# Reading a nanobody interface on phage T7 gp13

The nanobody covers a mixed surface on the probable scaffold protein gp13 of Escherichia phage T7. The target's strands supply the aromatic residues Trp61, Trp98, Tyr100 and Phe129, while its loops add the stretch from Ile30 to Pro35 and the charged Asp58 and Arg125. All structures and outcomes here are computed predictions, not measurements.

Target sequence: MMTIRPTKSTDFEVFTPAHHDILEAKAAGIEPSFPDASECVTLSLYGFPLAIGGNCGDQCWFVTSDQVWRLSGKAKRKFRKLIMEYRDKMLEKYDTLWNYVWVGNTSHIRFLKTIGAVFHEEYTRDGQFQLFTITKGG

Starting nanobody: EVQLVESGGGLVQPGGSLTLSCAASGFTFSDFAMAWYRQAPGKKRELVAYINIFGSTTYMKSVKGRFTISRDNAKNSVYLQMNSLRAEDTAVYYCAALFLGPYPAYWGQGTLVTVSS

Numbering runs sequentially along each chain, with no antibody scheme. Each round makes its swaps in the reference, the best binder so far, and is judged against it.

## Round 1: Asn52→Arg

Which direction does binding move with Asn52→Arg?

Prediction: Steeply downward. In the binder's CDR2 loop, Asn52 hydrogen-bonds to target Asp58 and rests against target Trp98. With arginine there is no reliable pose to interpret. Its charge might seem to suit the aspartate, but the long side chain probably cannot fit where the short amide does. Asn52 stays.

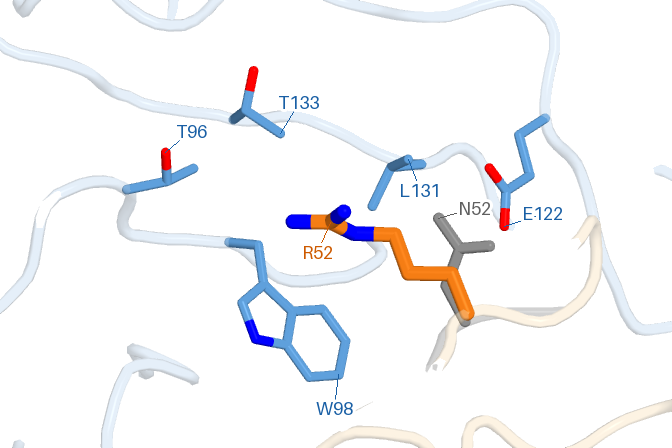
Asn52→Arg near target Trp98, Glu122 and Leu131, with the old binder laid onto the new pose, the old side chain gray, the new one orange and target residues blue. Throughout, dashed lines are the polar contacts of just the one model drawn; the text counts only contacts that most of the models share.

## Round 2: Tyr103→Arg

Judge the Tyr103→Arg variant: does binding to the target drop?

Prediction: No, it climbs. Tyr103 in CDR3 touches only target Pro35. Arginine keeps that contact, reaches target Phe34 and hydrogen-bonds to target Ser33, perhaps because a flexible chain follows this loop more easily than a ring. This variant becomes the reference.

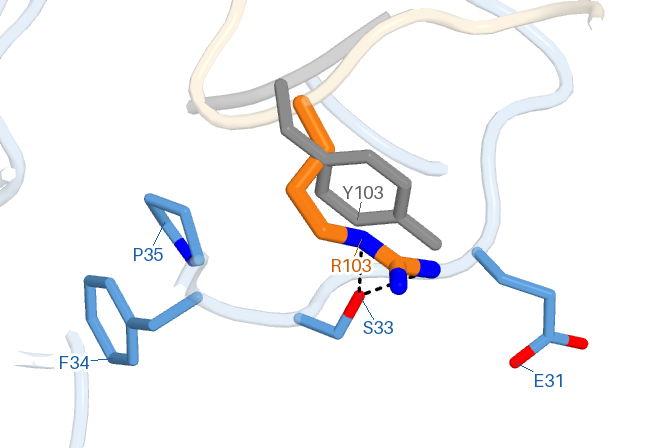
Tyr103→Arg beside target Ser33, Phe34 and Pro35.

## Round 3: Phe32→Trp

Assume Phe32→Trp is introduced. Is binding predicted to drop?

Prediction: No, it stays about level. Either ring at this CDR1 position only grazes target Arg125, so the extra bulk seems to find little to hold. The reference keeps Phe32.

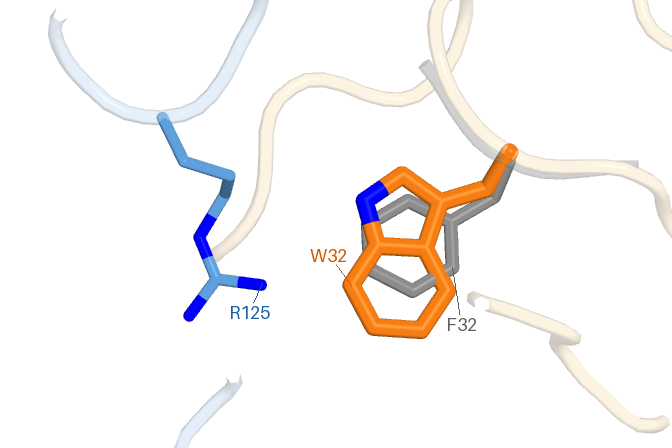
Phe32→Trp near target Arg125.

## Round 4: Arg103→Trp

Which way does binding move with Arg103→Trp?

Prediction: Downward. Tryptophan trades arginine's contacts with target Phe34 and Pro35 for target Ile30 and Trp61, and hydrogen-bonds to the backbone of target Ser33. Meanwhile, binder Leu47 and Leu98 both leave target Cys56, suggesting that the large ring is accommodated at a cost elsewhere. Arg103 stays.

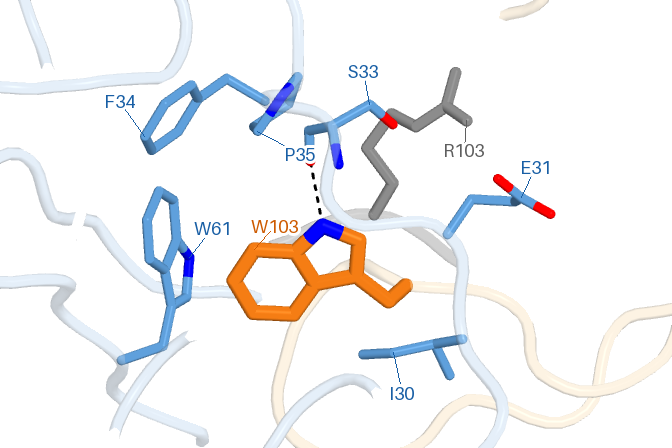
Arg103→Trp among target Ile30, Ser33, Phe34, Pro35 and Trp61.

## Round 5: Arg103→Phe

Judge the Arg103→Phe variant: does binding drop?

Prediction: Yes, it drops. Phenylalanine also shifts to target Ile30 and Trp61, and makes no hydrogen bond to target Ser33. In this version of CDR3, hydrophobic contact there apparently cannot replace arginine's hold on the target loop. The swap is discarded.

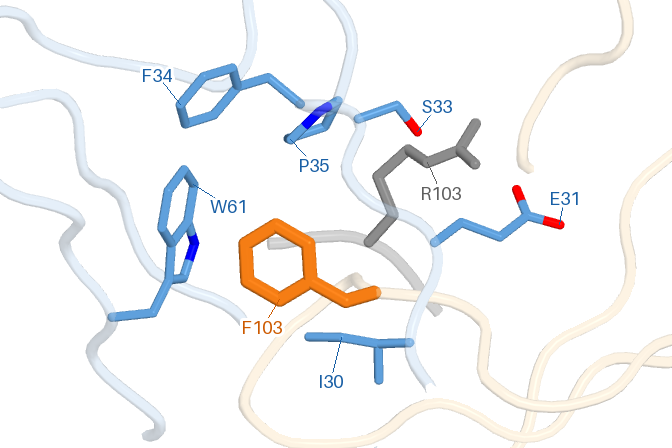
Arg103→Phe with target Ile30, Ser33, Pro35 and Trp61.

## Round 6: Ala33→Gly

Suppose Ala33→Gly is introduced. Is binding expected to fall?

Prediction: No, it stays roughly level. The methyl group of Ala33 in CDR1 lies against target Trp98, whereas glycine merely brushes target Gln59. That small contact looks dispensable, possibly because CDR2 also covers the tryptophan. With no clear gain, Ala33 remains.

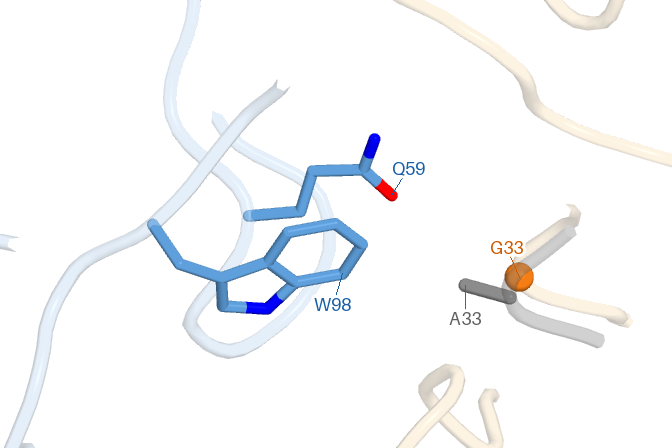
Ala33→Gly near target Gln59 and Trp98.

## Round 7: Phe54→Met

Which direction does binding move with Phe54→Met?

Prediction: Downward. Phe54 in CDR2 spans target Trp98 and Leu131, but methionine meets only the tryptophan. A broad, rigid ring probably covers this hydrophobic patch better than a narrow, flexible chain. Phe54 stays.

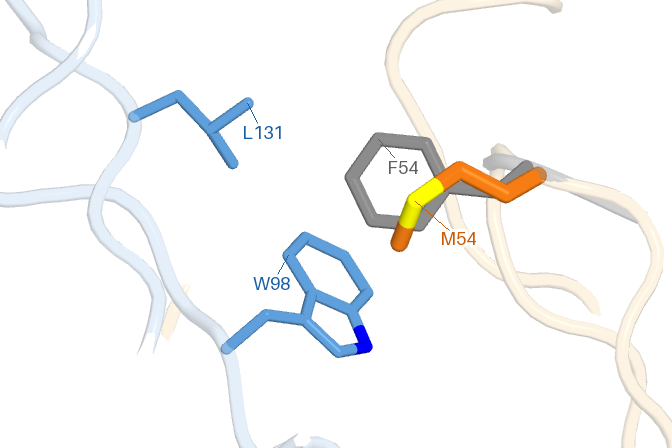
Phe54→Met beside target Trp98 and Leu131.

## Round 8: Leu98→Ile, Arg103→Tyr and Pro104→Ala

Judge the variant with Leu98→Ile, Arg103→Tyr and Pro104→Ala: does binding drop?

Prediction: No, it climbs. All three swaps lie in CDR3. Ile98 loosens the contact with target Cys56, while Ala104 meets target Ile30 where proline had no steady partner. Tyr103 now lies against target Pro32, Ser33, Phe34, Trp61 and Val63, with a backbone-to-backbone hydrogen bond to that serine.

The starting tyrosine reached only target Pro35, so removing its rigid proline neighbour may let the loop settle differently. This round alone cannot divide the credit, and all three swaps enter the reference.

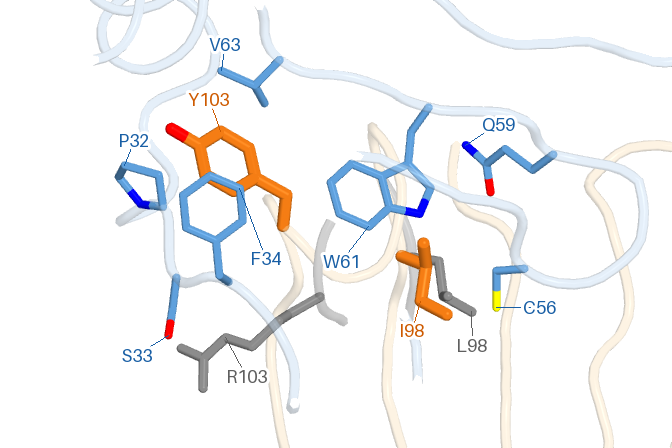
Arg103→Tyr and Leu98→Ile with target Pro32, Ser33, Phe34, Cys56, Trp61 and Val63.

## Round 9: Ala33→Ser, Ile98→Leu and Tyr103→Arg

Assume Ala33→Ser, Ile98→Leu and Tyr103→Arg are introduced together. Is binding predicted to drop?

Prediction: Yes, it drops. Binder Ser33 exchanges contact with target Trp98 for a hydrogen bond to target Gln59, and Leu98 regains target Cys56. Arg103 holds target Ser33 and Pro35 but gives up the rest of tyrosine's broad footprint. That loss is a plausible cause, though the swaps are not separated here. The reference stands.

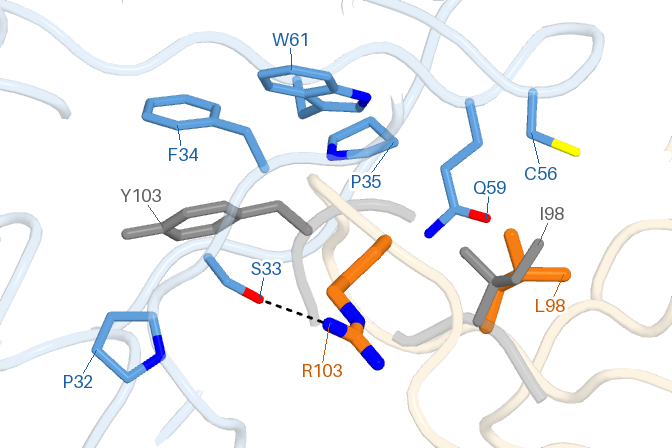
Tyr103→Arg and Ile98→Leu with target Ser33, Pro35, Cys56 and Trp61.

## Round 10: Ile98→Leu

Which way does binding move with Ile98→Leu alone?

Prediction: Upward. Isoleucine only skims target Cys56 and Gln59, while leucine, which branches farther from the backbone, settles against the cysteine. The backbones of binder Asp31 and Gly101 also gain hydrogen bonds to target Tyr100 and Gln59, respectively. Since the two side chains are isomers, shape is the likely explanation. Leu98 joins Tyr103 and Ala104 in the new reference.

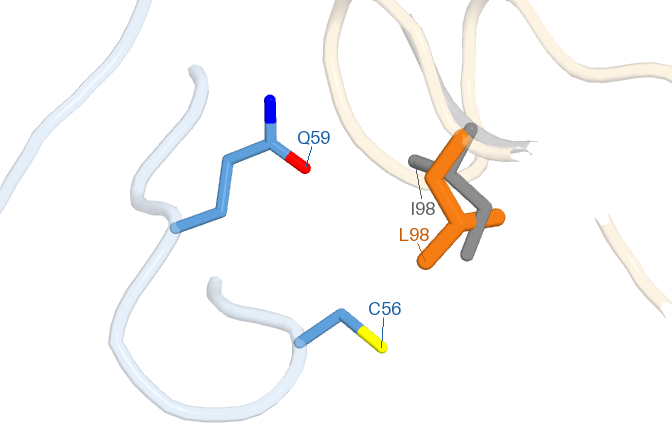
Ile98→Leu beside target Cys56 and Gln59.

## Round 11: Tyr106→Thr

Judge the Tyr106→Thr variant: does binding drop?

Prediction: Yes, it drops. At the end of CDR3, Tyr106 leans on target Ile30 and hydrogen-bonds to target Arg125. Threonine scarcely reaches the isoleucine and loses the bond. It has a hydroxyl too, but seems too short to use it here. Tyr106 stays.

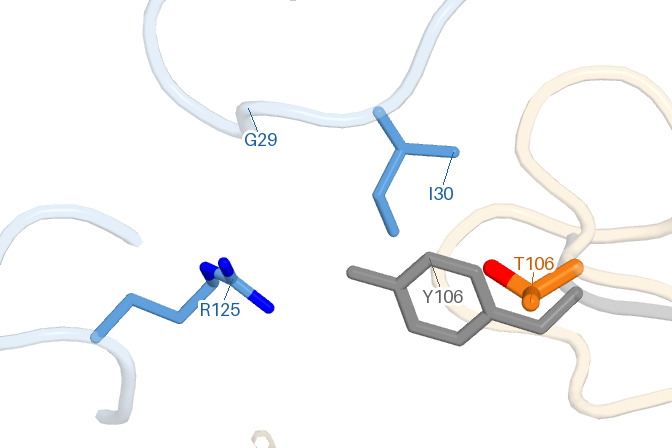
Tyr106→Thr near target Gly29, Ile30 and Arg125.

## Round 12: Thr58→Gln

Suppose Thr58→Gln is introduced. Is binding expected to fall?

Prediction: Yes, it falls. Thr58 in CDR2 sits against target Gly57, whereas the longer glutamine contacts target Tyr94. The backbone hydrogen bonds from binder Asp31 and Gly101 also disappear, so the compact residue may help seat the whole binder. Thr58 is retained.

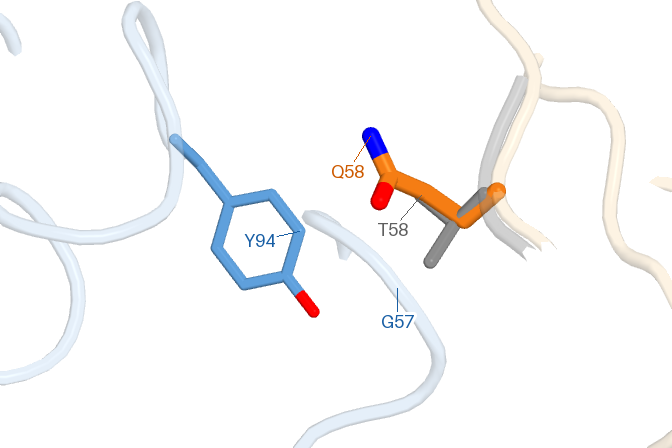
Thr58→Gln with target Gly57 and Tyr94.

## Round 13: Pro102→Met

Which direction does binding move with Pro102→Met?

Prediction: Sharply downward. Pro102 in CDR3 nestles against target Pro35 and Trp61, and methionine keeps only the latter. The salt bridge from binder Lys44 to target Asp36 is lost as well. Proline restricts the backbone, so the size of the fall may reflect a role in shaping the loop. Pro102 stays.

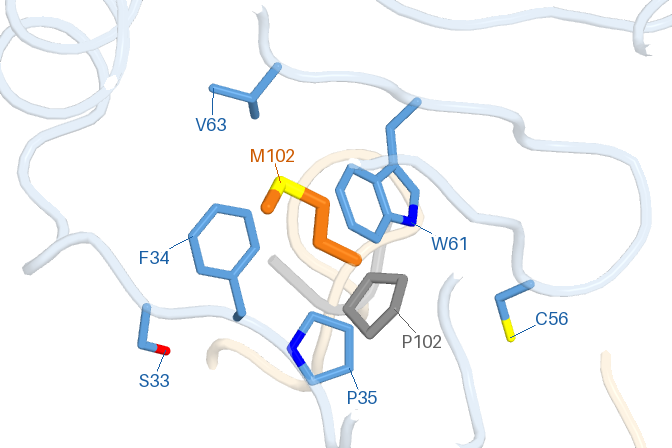
Pro102→Met among target Phe34, Pro35, Cys56 and Trp61.

## Round 14: Ala33→Ser, Tyr103→Arg and Ala104→Leu

Judge the variant with Ala33→Ser, Tyr103→Arg and Ala104→Leu: does binding drop?

Prediction: No, it holds about steady. Binder Ser33 again bonds to target Gln59. This time Arg103 keeps most of tyrosine's contacts, including the backbone bond to target Ser33, and Leu104 extends beyond target Ile30 to target Ala25 and Pro32.

This variant differs from that of round 9 only at position 104, which suggests that leucine there compensates for the other swaps. The reference is unchanged.

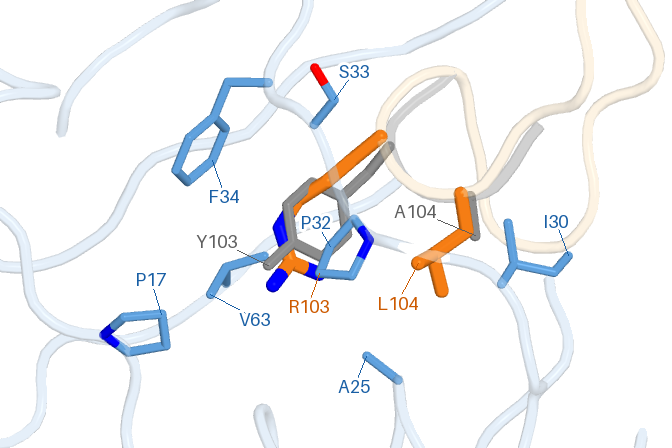
Tyr103→Arg and Ala104→Leu with target Ala25, Ile30, Pro32, Ser33 and Phe34.

## Round 15: Gly101→Tyr

Assume Gly101→Tyr is introduced. Is binding predicted to drop?

Prediction: Yes, by a wide margin. Gly101 in CDR3 hydrogen-bonds through its backbone to target Gln59. Tyrosine instead reaches target Asp21, Glu24, Ala25 and Val63, and both it and binder Phe99 lack the backbone bond to that glutamine. Making room for the ring probably displaces the loop, at a cost the new contacts cannot repay. Gly101 stays.

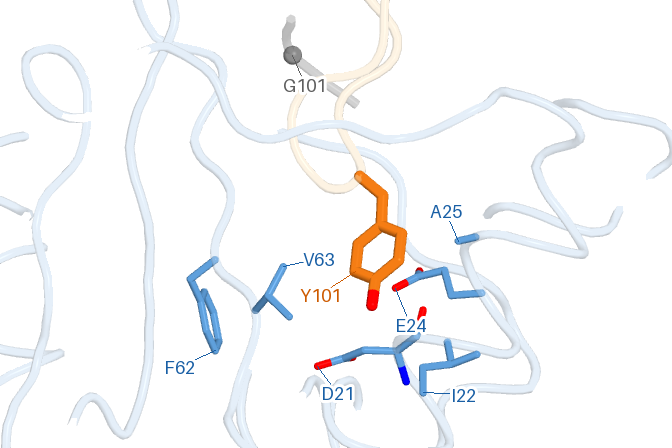
Gly101→Tyr near target Asp21, Glu24, Ala25 and Val63, with the old binder laid onto the new pose.

## Round 16: Phe32→Arg, Phe54→Trp and Phe99→Leu

Which way does binding move with Phe32→Arg, Phe54→Trp and Phe99→Leu?

Prediction: Far downward. Arg32 leaves target Ile30 and brings a positive charge close to target Arg125. Trp54 preserves the contacts with target Trp98 and Leu131. In CDR3, Leu99 keeps target Ile30 and its backbone bond but loses target Ala28, Tyr100, Thr124, Arg125 and Phe129. Charge repulsion and an underfilled pocket are both plausible causes, though neither is isolated. None of the swaps is kept.

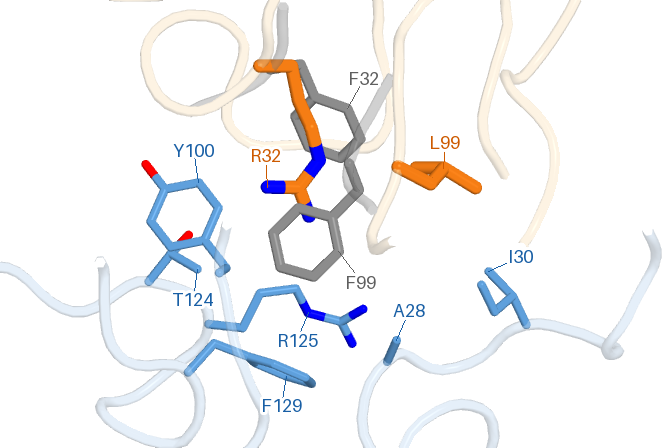
Phe99→Leu and Phe32→Arg with target Ile30, Tyr100, Arg125 and Phe129.

## Round 17: Tyr50→His

Judge the Tyr50→His variant: does binding drop?

Prediction: No, it holds roughly steady. Tyr50 in CDR2 hydrogen-bonds to target Asp58 and Trp98. Histidine loses those bonds but still covers target Cys56 and Gly57, and bonds to the cysteine's backbone. The exchange appears about even, and Tyr50 remains.

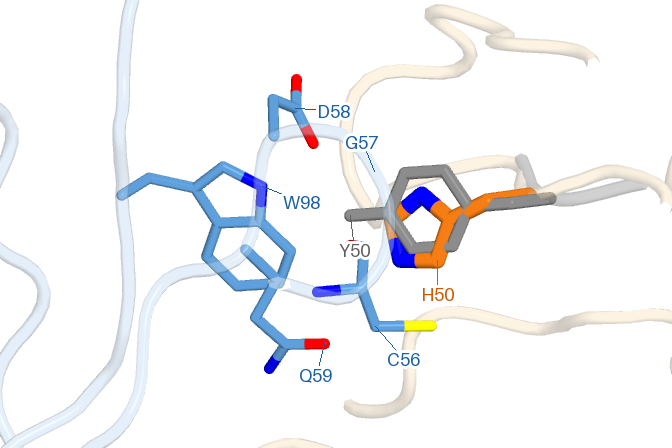
Tyr50→His beside target Cys56, Gly57, Asp58 and Trp98.

## Round 18: Phe99→Glu

Suppose Phe99→Glu is introduced. Is binding expected to fall?

Prediction: Yes, steeply. Glutamate forms a salt bridge with target Arg125 and still touches target Ala28 and Ile30. However, it loses target Tyr100, Thr124 and Phe129, along with the backbone bond to target Gln59. An ion pair probably cannot pay for removing the ring and placing a charge in a largely hydrophobic pocket. Phe99 stays.

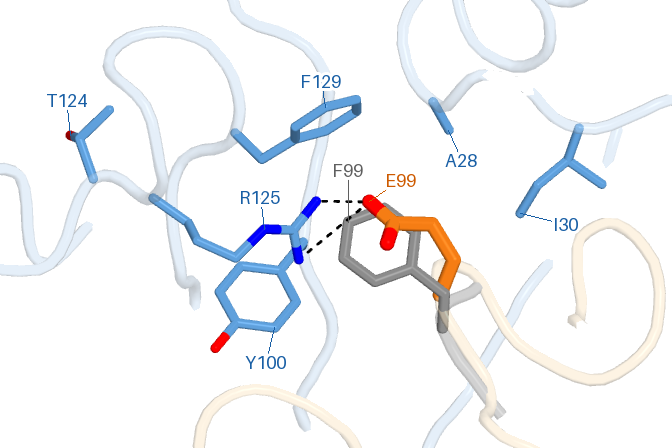
Phe99→Glu among target Ala28, Ile30, Tyr100, Arg125 and Phe129.

## Which design comes out ahead?

The best design is the reference from round 10: EVQLVESGGGLVQPGGSLTLSCAASGFTFSDFAMAWYRQAPGKKRELVAYINIFGSTTYMKSVKGRFTISRDNAKNSVYLQMNSLRAEDTAVYYCAALFLGPYAAYWGQGTLVTVSS

Its interface is modelled with confidence, and its predicted binding is far better than that of the start. Because positions 98 and 103 return to their original residues, the only net change is Pro104→Ala. Alanine adds a contact with target Ile30 and probably frees CDR3 to seat Tyr103 more fully.

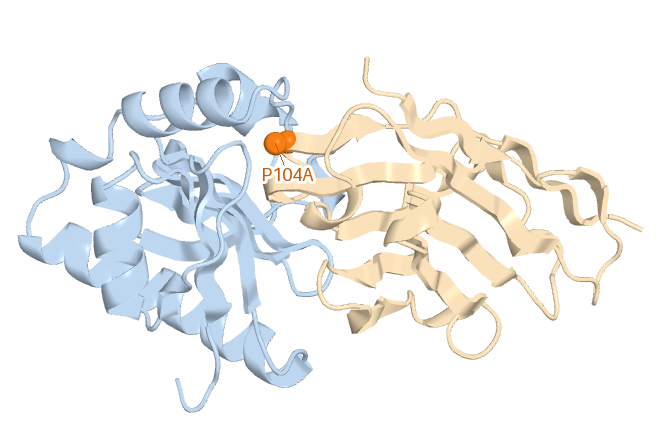
The final complex, with the target pale blue, the binder pale orange and the Pro104→Ala side chain as orange spheres.

## What does this target want from a binder?

The predictions favor a closely fitted CDR3. It has leucine at 98 against target Cys56, phenylalanine at 99 in the pocket by target Tyr100 and Phe129, glycine at 101 beside target Gln59, and proline at 102 against target Pro35 and Trp61. Position 104 favors alanine over proline, and leucine is tolerated in the combination tried. The choice at 103 seems to depend on that neighbour: arginine leads beside proline, while tyrosine fits broadly beside alanine. Tyrosine at 106 reaches target Ile30 and Arg125.

In CDR2, the predictions favor compact polar residues, Asn52 and Thr58, and an aromatic ring at 54 across target Trp98 and Leu131. The binder tolerates Trp32, Gly33 or His50 without clear gain.

They argue against arginine at 52, bulk at 101, replacing the proline at 102 and an acid at 99. Less certainly, they also disfavor a smaller hydrophobic residue at 99 or a positive charge next to target Arg125.